Reading a Minibinder Interface on a CENP-V/GFA Domain Protein

The surface this binder covers combines several beta strands, their neighboring loops and a helix near the target's C-terminus, and it mixes hydrophobic and charged side chains. The target is a CENP-V/GFA domain-containing protein from Roseobacteraceae, and the binder has 64 residues. All structures here are models, so every effect on binding is a prediction and not a measurement.

Target sequence: MARPTPPFDGSCLCGAVQIHVTAAPLLTMACHCRDCQKLTASDYSLTTMFPKDSVTVTGEVITGGLKSATRRHYFCPNCLNFIYSEVGQGSGRINMRSSVLEAASALTPFVEVMTEEKVPWVTMDLPHSFPRFPDSLEALQTLMDDYAAQ

Starting binder: PPNMTDAEIQAPADIVAAQLDAEFAELTRAELRERVRALGGYSDGDEEAILSRVVEHQMRNILQ

Co-folded model of the target and the binder:
């Protein structure tokens, strides 16, 4: 299935944070780890990765979630919607919660990770499935290349 | 094979992960292996187990 085409628009639940994206996604994924379940208050997280410089976030955001020196989770301060995460300098990527984008139903996950922590009633039939994670940056890049070529 | 338990592997993996630099998300498996080796004092099997945990930390930071 071909990737959906930009631009993409989205917002937090209350509308105070607005999202505009000008590039095609780099990867779509589901994460089944317990942290993601708690962060999203759901059975798993759905994430769409974009080049950082393609994403404009308008409105105030605050950090929350898990503390990491290299990872930040960003929320709307008014409605507390989890919006996106950012890896520190050098990655050049933003992980958007797929569901905050208007095109969410077209952002079909390509890979799922941490399936060893998956709740038993969820079944996905995705091209790639990992009990935990890809075992290297190189392996992740191969997945991203495959995603782009679909 | 590693001699350390999963819990024992976590501490040195955390030390490597706490070496915060702007390039962590860009490091290859070989480059991360060199960071683990710099800790010193671990067997080859234990180093490989520590490395695998460090790579999982890298993937969590990139993908989550």
């Amino acid at each position: 299935m071909a990737r959906p085409t930009p631009p993409f628009d989205g917002s937090c639940l209350c509308g105070a944070v607005q999202i505009h994206v000008t590039a095609a996604p780099l990867l779509t994924m589901a994460c089944h780890c317990r942290d993601c379940q708690k962060l999203t208050a759901s059975d798993y997280s759905l994430t769409t990765m974009f080049p950082k410089d393609s994403v404009t976030v308008t409105g105030e955001v605050i950090t929350g979630g898990l503390k990491s020196a290299t990872r930040r989770h960003y929320f709307c301060p008014n409605c507390l919607n989890f919006i996106y995460s950012e890896v520190g300098q050098g990655s050049g990527r933003i992980n958007m919660r797929s569901s905050v984008l208007e095109a969410a139903s077209a952002l079909t996950p390509f890979v799922e990770v941490m399936t060893e922590e998956k709740v038993p009633w969820v079944t996905m039939d995705l091209p790639h499935s990992f009990p935990r994670f890809p075992d290297s940056l190189e392996a992740l890049q191969t997945l991203m290349d495959d995603y782009a070529a679909q | 094979p590693p001699n350390m338990t999963d819990a024992e592997i976590q501490a040195p993996a955390d030390i490597v992960a706490a070496q915060l630099d702007a390039e962590f998300a860009e490091l290859t498996r070989a480059e991360l292996r060199e960071r683990v080796r710099a800790l010193g004092g671990y067997s080859d099997g234990d180093e490989e187990a520590i490395l695998s945990r460090v790579v999982e930390h890298q993937m969590r930071n990139i993908l989550q």

The binder meets the target mainly through its third helix, its terminal residue and the region where the loop after its first helix enters the second. Each mutant is compared with the parent, the best design so far, and its replacements are carried forward only if it becomes the new parent.

1. What happens with E to G at position 56 and Q to K at position 58, both in the binder's third helix? The predicted loss is large. In the parent, E56 lies against the target's R132 and F133 and forms a salt bridge with R132, while Q58 only grazes the target's L137. Glycine cannot form that bridge and tends to loosen helices, which may matter, but the mutant cannot be placed reliably, so its contacts are unknown.

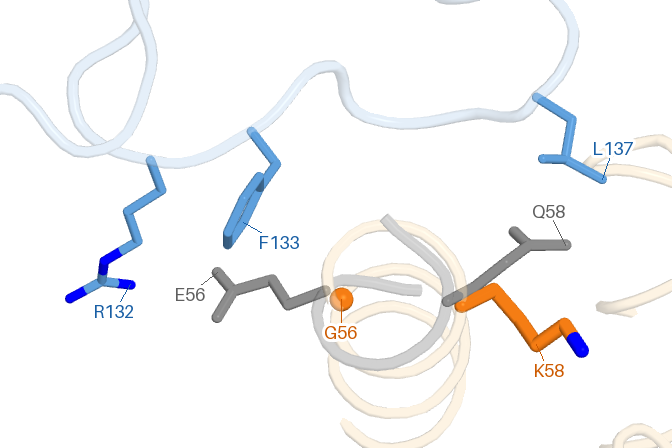
E to G at position 56 and Q to K at position 58, with old side chains gray, new ones orange and the target's R132, F133 and L137 blue. Here and below, any dashes link polar atoms that lie close in one sampled model; the discussion ignores those that don't recur across predictions.

2. How does the binder fare with E to T at loop position 26 and M to F at position 59 in the third helix? The pair is computed to be unfavorable. T26 rests on the target's L137, which glutamate only brushed. F59 keeps methionine's contacts with the target's F133, P134, S136 and L140, but the binder's I62 loses L140. The rigid ring may crowd its neighbor, although either replacement could be responsible.

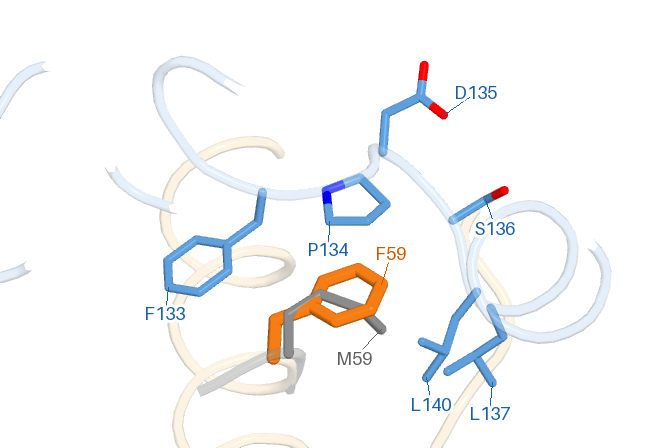
M to F at position 59, beside the target's F133, P134, S136 and L140.

3. What follows from L to M at loop position 27 and Q to E at terminal position 64? The result is a predicted loss. Either side chain at 27 just skims the target's L137. E64 retains contact with the target's C31 and C36 and a backbone hydrogen bond to S85, and turns a hydrogen bond with R71 into a salt bridge. The contacts do not explain the loss, though partly burying a charge can be costly.

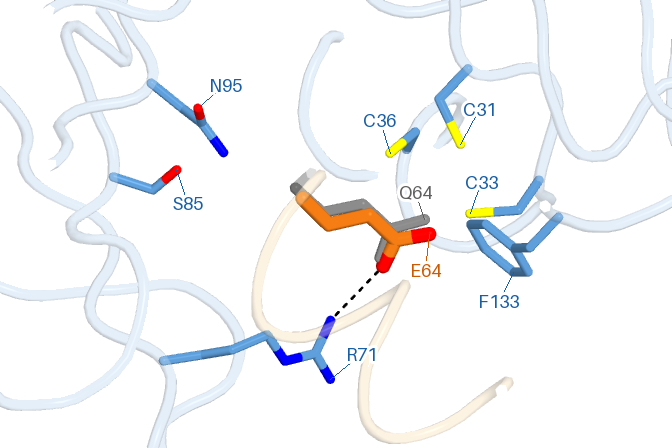
Q to E at position 64, among the target's C31, C36, R71 and S85.

4. What about I to G at position 62 and L to Y at position 63, at the end of the third helix? This mutant is computed to be unfavorable. G62 keeps the backbone hydrogen bond to the target's N95 but gives up L140. Y63 adds the target's V113 and P134 to leucine's partners, M29, F133 and L140. Although the binder gains contacts at positions 21, 24 and 26, its M59 leaves the target's L140 and its Q64 leaves C31, suggesting a disturbed fit around the helix tip.

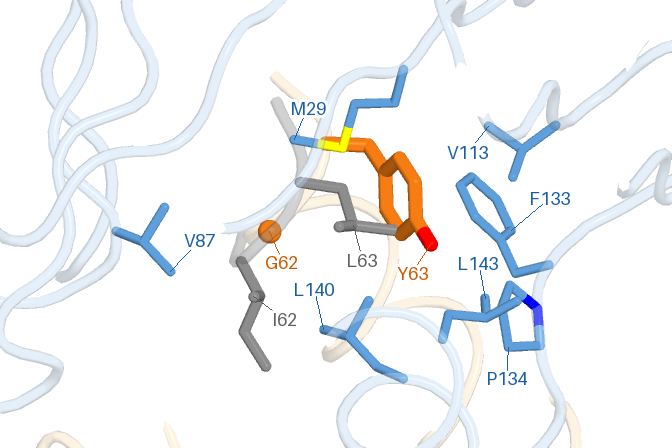
L to Y at position 63 and I to G at position 62, near the target's M29, V113, F133 and L140.

5. How do V to I at position 55 in the third helix and Q to R at terminal position 64 affect binding? They bring a predicted loss. I55 touches the target's D135, as valine does. R64 trades the target's C31 for C33 and a salt bridge with D35, but places a positive charge near R71, where glutamine made a hydrogen bond. That repulsion may outweigh the new bridge.

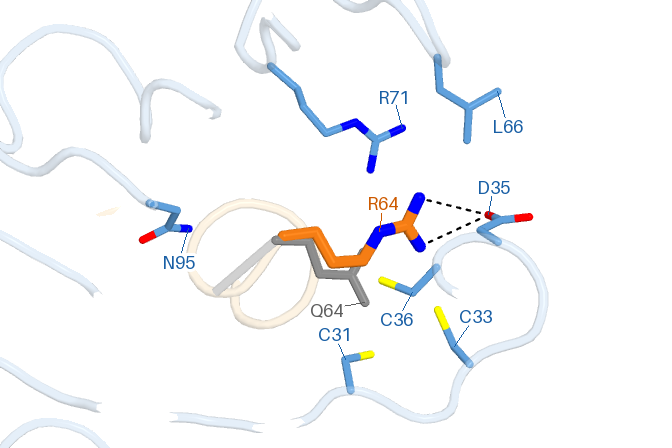
Q to R at position 64, with the target's C31, C33, D35 and R71.

6. What comes of A to G at loop position 25 and N to A at position 61 in the third helix? The pair is computed to be favorable, and this mutant becomes the parent. A25 only grazed the target's V87, R93 and L137, and G25 has no lasting contact. A61 gives up a hydrogen bond to the target's S68 and sits lightly by T70 and V87, while the binder's D21 gains contact with T70. These contacts offer no clear explanation, but glycine may let the loop settle more easily.

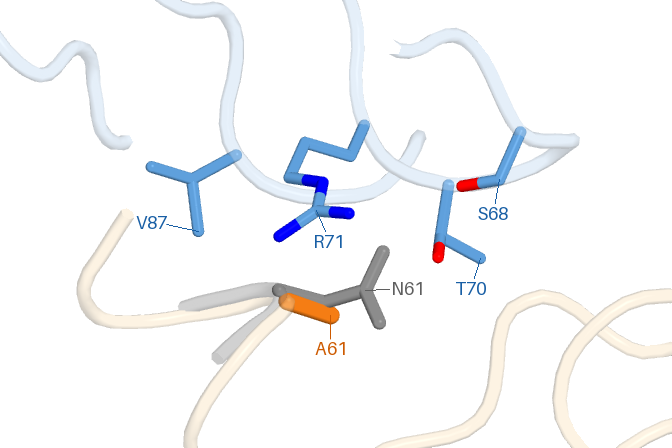
N to A at position 61, near the target's S68, T70 and V87.

7. What is the effect of D to R at position 21 in the first helix and E to L at loop position 26? A large loss is predicted. R21 meets the target's A69 and T70, as aspartate does. In this parent, E26 forms a salt bridge with the target's R93, which leucine exchanges for contact with L137. The binder's R29 also loses a backbone hydrogen bond to the target's E138, and its L63 leaves L140. The missing bridge is a plausible cause.

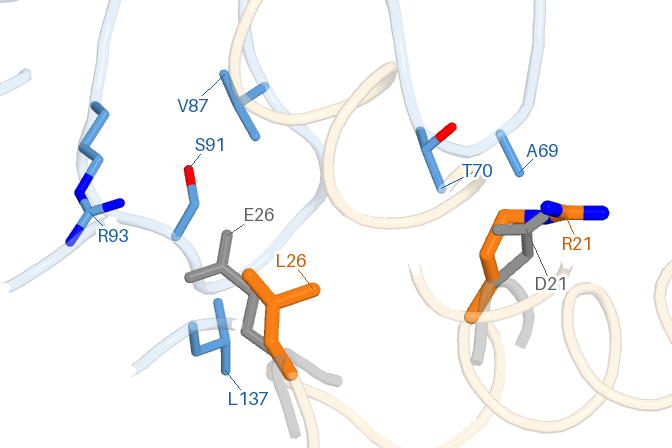
E to L at position 26 and D to R at position 21, with the target's A69, T70, R93 and L137.

8. Where do F to G at loop position 24 and A to N at position 61 in the third helix lead? They yield a predicted gain, and both pass into the new parent. F24 lay against the target's Q89, whereas G24 holds no steady contact. The restored N61 now rests on the target's V87, which alanine scarcely reached. Closer contact at 61 could help, as could a more pliable loop, and this mutant cannot separate the two.

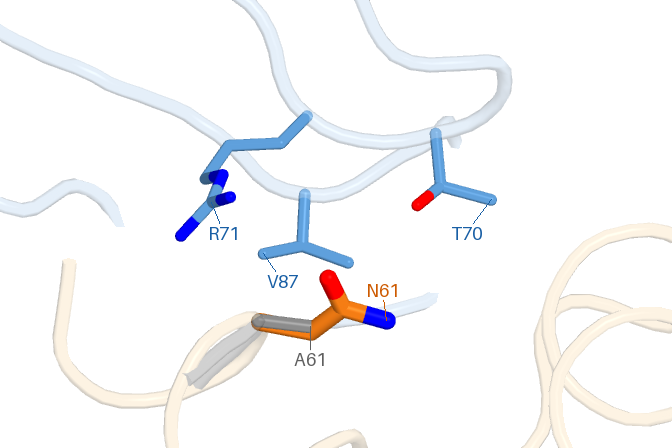
A to N at position 61, beside the target's T70, R71 and V87.

9. How does the binder respond to T to S at loop position 28 and E to Q at position 56 in the third helix? The mutant is computed to be strongly unfavorable. S28, like threonine, only brushes the target's L137 and E138. Q56 stays against the target's F133 and hydrogen bonds to its backbone, but loses the salt bridge with R132. Since glutamine is close to glutamate in shape, the charge seems to be what matters.

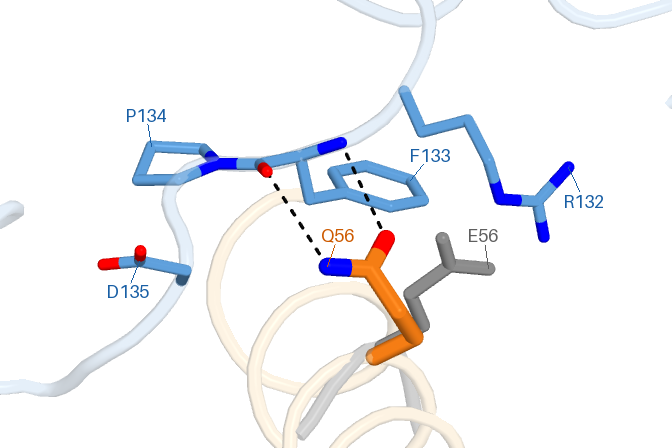
E to Q at position 56, next to the target's R132 and F133.

10. What happens with E to N at position 56 and I to R at position 62, both in the third helix? The outcome is a large predicted loss. N56 touches the target's F133 but no longer pairs with R132. R62 retains isoleucine's contacts with the target's N95 and L140, yet brings a like charge up to R93, and the binder's E26 loses its bridge to that residue. Both arginines lose their acidic partners, which probably accounts for the result.

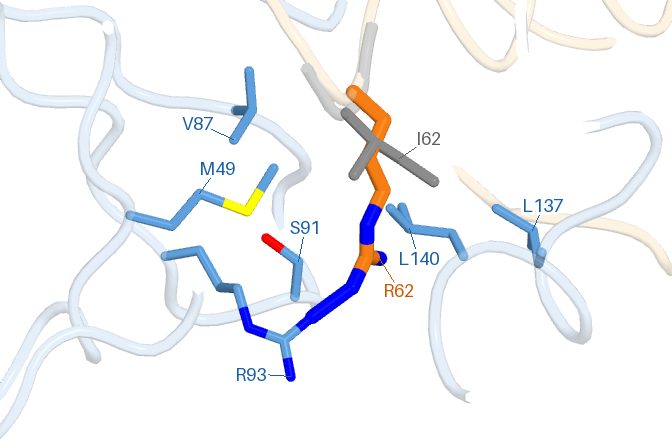
I to R at position 62, near the target's V87, R93 and L140.

11. What results from G to A at loop position 25 and M to L at position 59 in the third helix? Predicted binding is essentially unchanged, and the parent stays. Neither residue at 25 contacts the target steadily. L59 keeps the target's F133 and L140 while dropping P134. Leucine appears to be an adequate hydrophobic substitute, and glycine at 25 seems dispensable here, unless the two effects cancel.

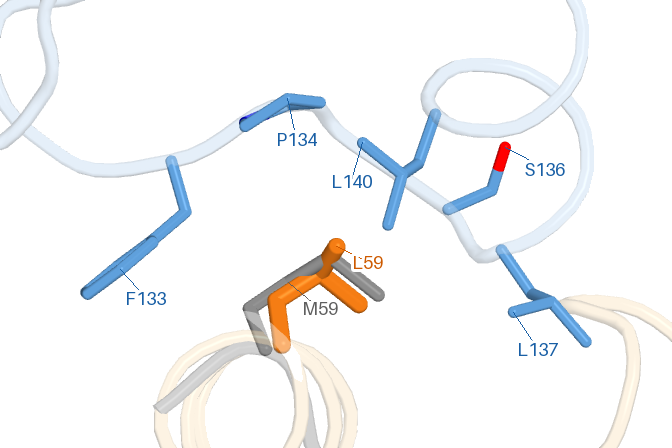
M to L at position 59, with the target's F133, P134 and L140.

12. What about R to A at position 29 in the second helix and M to K at position 59 in the third? The predicted loss is large, and the model finds no dependable placement for the mutant. The parent's R29 hydrogen bonds to the backbone of the target's D135, which an alanine side chain cannot do. Lysine puts a charge where methionine met the target's nonpolar F133, P134 and L140. Either change could be damaging.

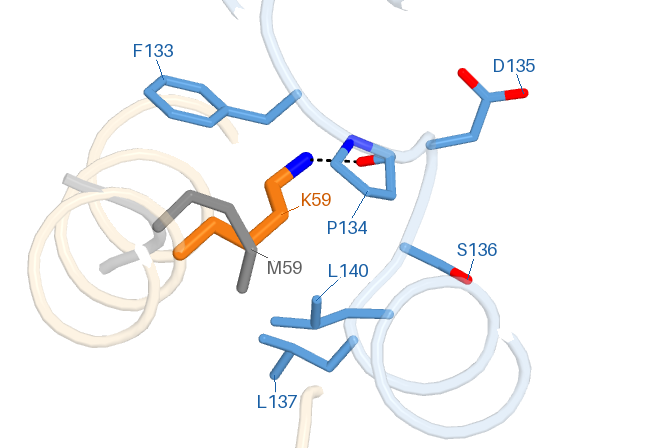
M to K at position 59, alongside the target's F133, P134 and L140.

13. How do D to I at position 21 in the first helix and V to I at position 55 in the third compare with the parent? Together they are computed to be unfavorable. I21 still touches the target's T70, I55 still touches D135, and the binder's M59 adds the target's L137. The contacts leave this loss unexplained.

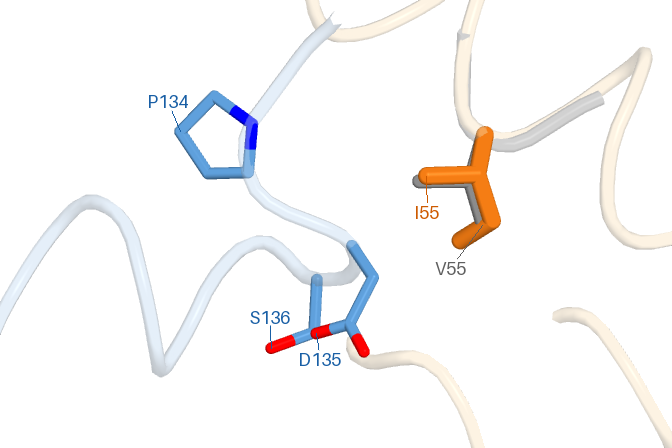
V to I at position 55, by the target's P134, D135 and S136.

14. What follows from E to L at loop position 26 and N to H at position 61 in the third helix? A large loss is predicted. H61 swaps contact with the target's V87 for a hydrogen bond to T70. L26 remains on the target's L137 but cannot bridge to R93. Its recurrence in a large loss points toward position 26, without clearing the histidine.

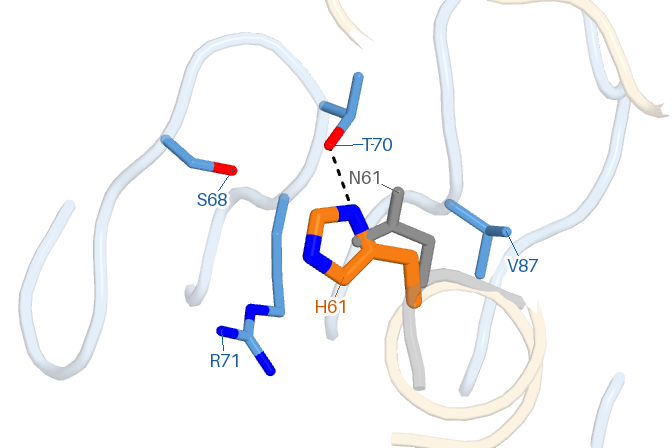
N to H at position 61, near the target's T70 and V87.

15. What is the effect of E to L at loop position 26 with V to S at position 55 in the third helix? This pair is computed to be strongly unfavorable. S55 exchanges valine's contact with the target's D135 for a hydrogen bond to its backbone. L26 again keeps the target's L137 and forfeits R93. The same result with different companion replacements strengthens the inference that this salt bridge matters.

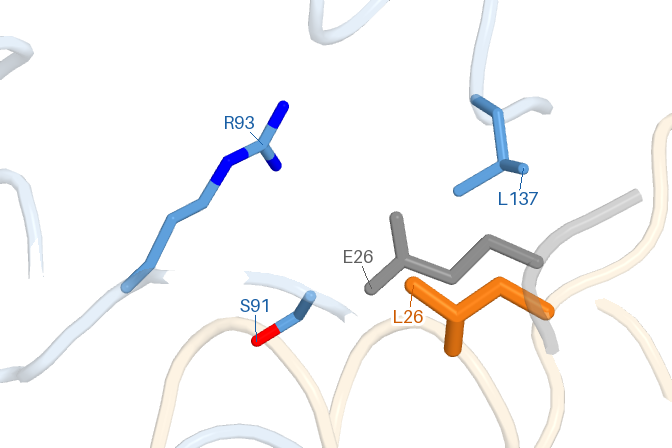
E to L at position 26, with the target's S91, R93 and L137.

16. How does the binder fare with R to Y at position 29 in the second helix and I to L at position 62 in the third? There is a predicted loss. L62 preserves isoleucine's contacts with the target's N95 and L140. Y29 keeps the backbone hydrogen bond to the target's E138 and leans on S136, but loses arginine's bond to the D135 backbone. That bond is the likelier cause, and small additions elsewhere apparently do not compensate.

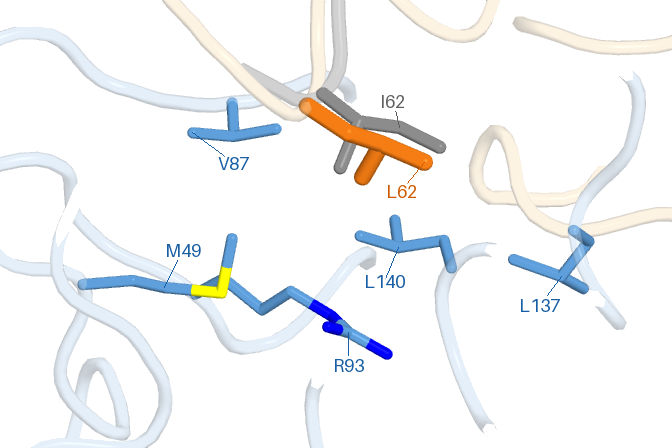
I to L at position 62, among the target's M49, V87 and L140.

17. What comes of M to L at position 59 and N to D at position 61, both in the third helix? The mutant is computed to be unfavorable. L59 keeps methionine's partners and adds the target's S136. D61 leaves the target's V87 for hydrogen bonds to S68 and T70 and a salt bridge with R71, while the binder's Q64 loses its hydrogen bond to R71. Because L59 seemed tolerated in mutant 11, aspartate competing for R71 is a reasonable suspect.

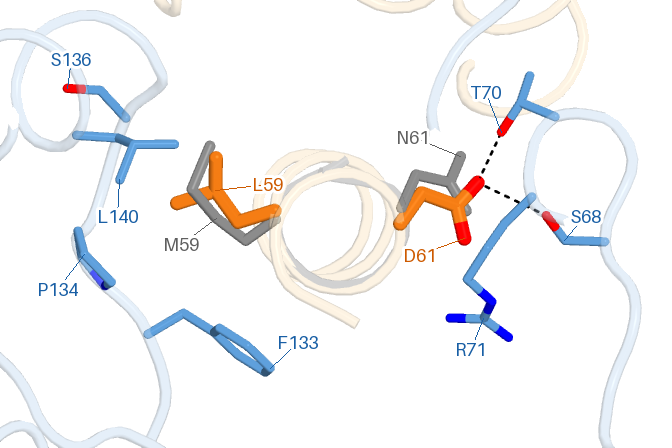
M to L at position 59 and N to D at position 61, with the target's S68, T70, R71, F133 and L140.

The best design overall is mutant 8, which shows a large predicted gain over the start and a confidently modeled interface. Position 61 has returned to asparagine, so the only net replacements are F to G at position 24 and A to G at position 25. Neither glycine contacts the target steadily, so they may act through the shape of the loop.

Final binder: PPNMTDAEIQAPADIVAAQLDAEGGELTRAELRERVRALGGYSDGDEEAILSRVVEHQMRNILQ

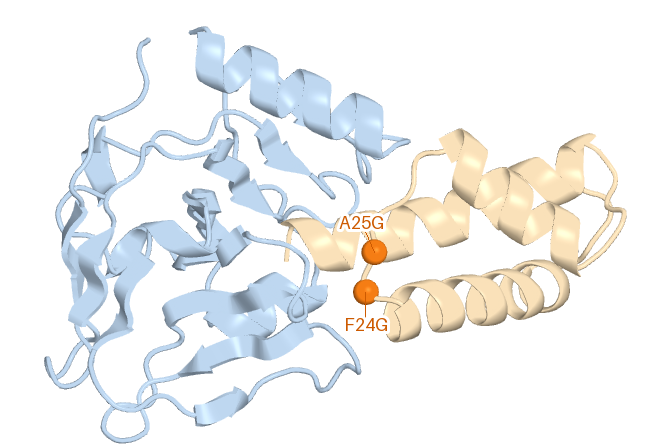
The whole final complex, with the target pale blue, the binder pale orange and side chains that differ from the start as orange spheres.

What does this target want from a binder? The predictions favor glutamates at binder positions 26 and 56, paired with the target's R93 and R132, and a flexible, small-residue loop just before 26. They favor aliphatic side chains over the target's M29, F133 and L140: methionine or possibly leucine at 59, isoleucine at 62 and leucine at 63. The binder's R29 supplies a hydrogen bond to the target's D135 backbone, and neutral amides suit positions 61 and 64, beside the target's V87 and R71. Aspartate at 21 and valine at 55 complete the edges.

Because replacements come in pairs, individual assignments remain inferences. Still, the predictions argue against removing either glutamate, placing rings at 59 or 63, introducing positive charges at 59, 62 or 64, and adding acids at 61 or 64, even when they create a new salt bridge.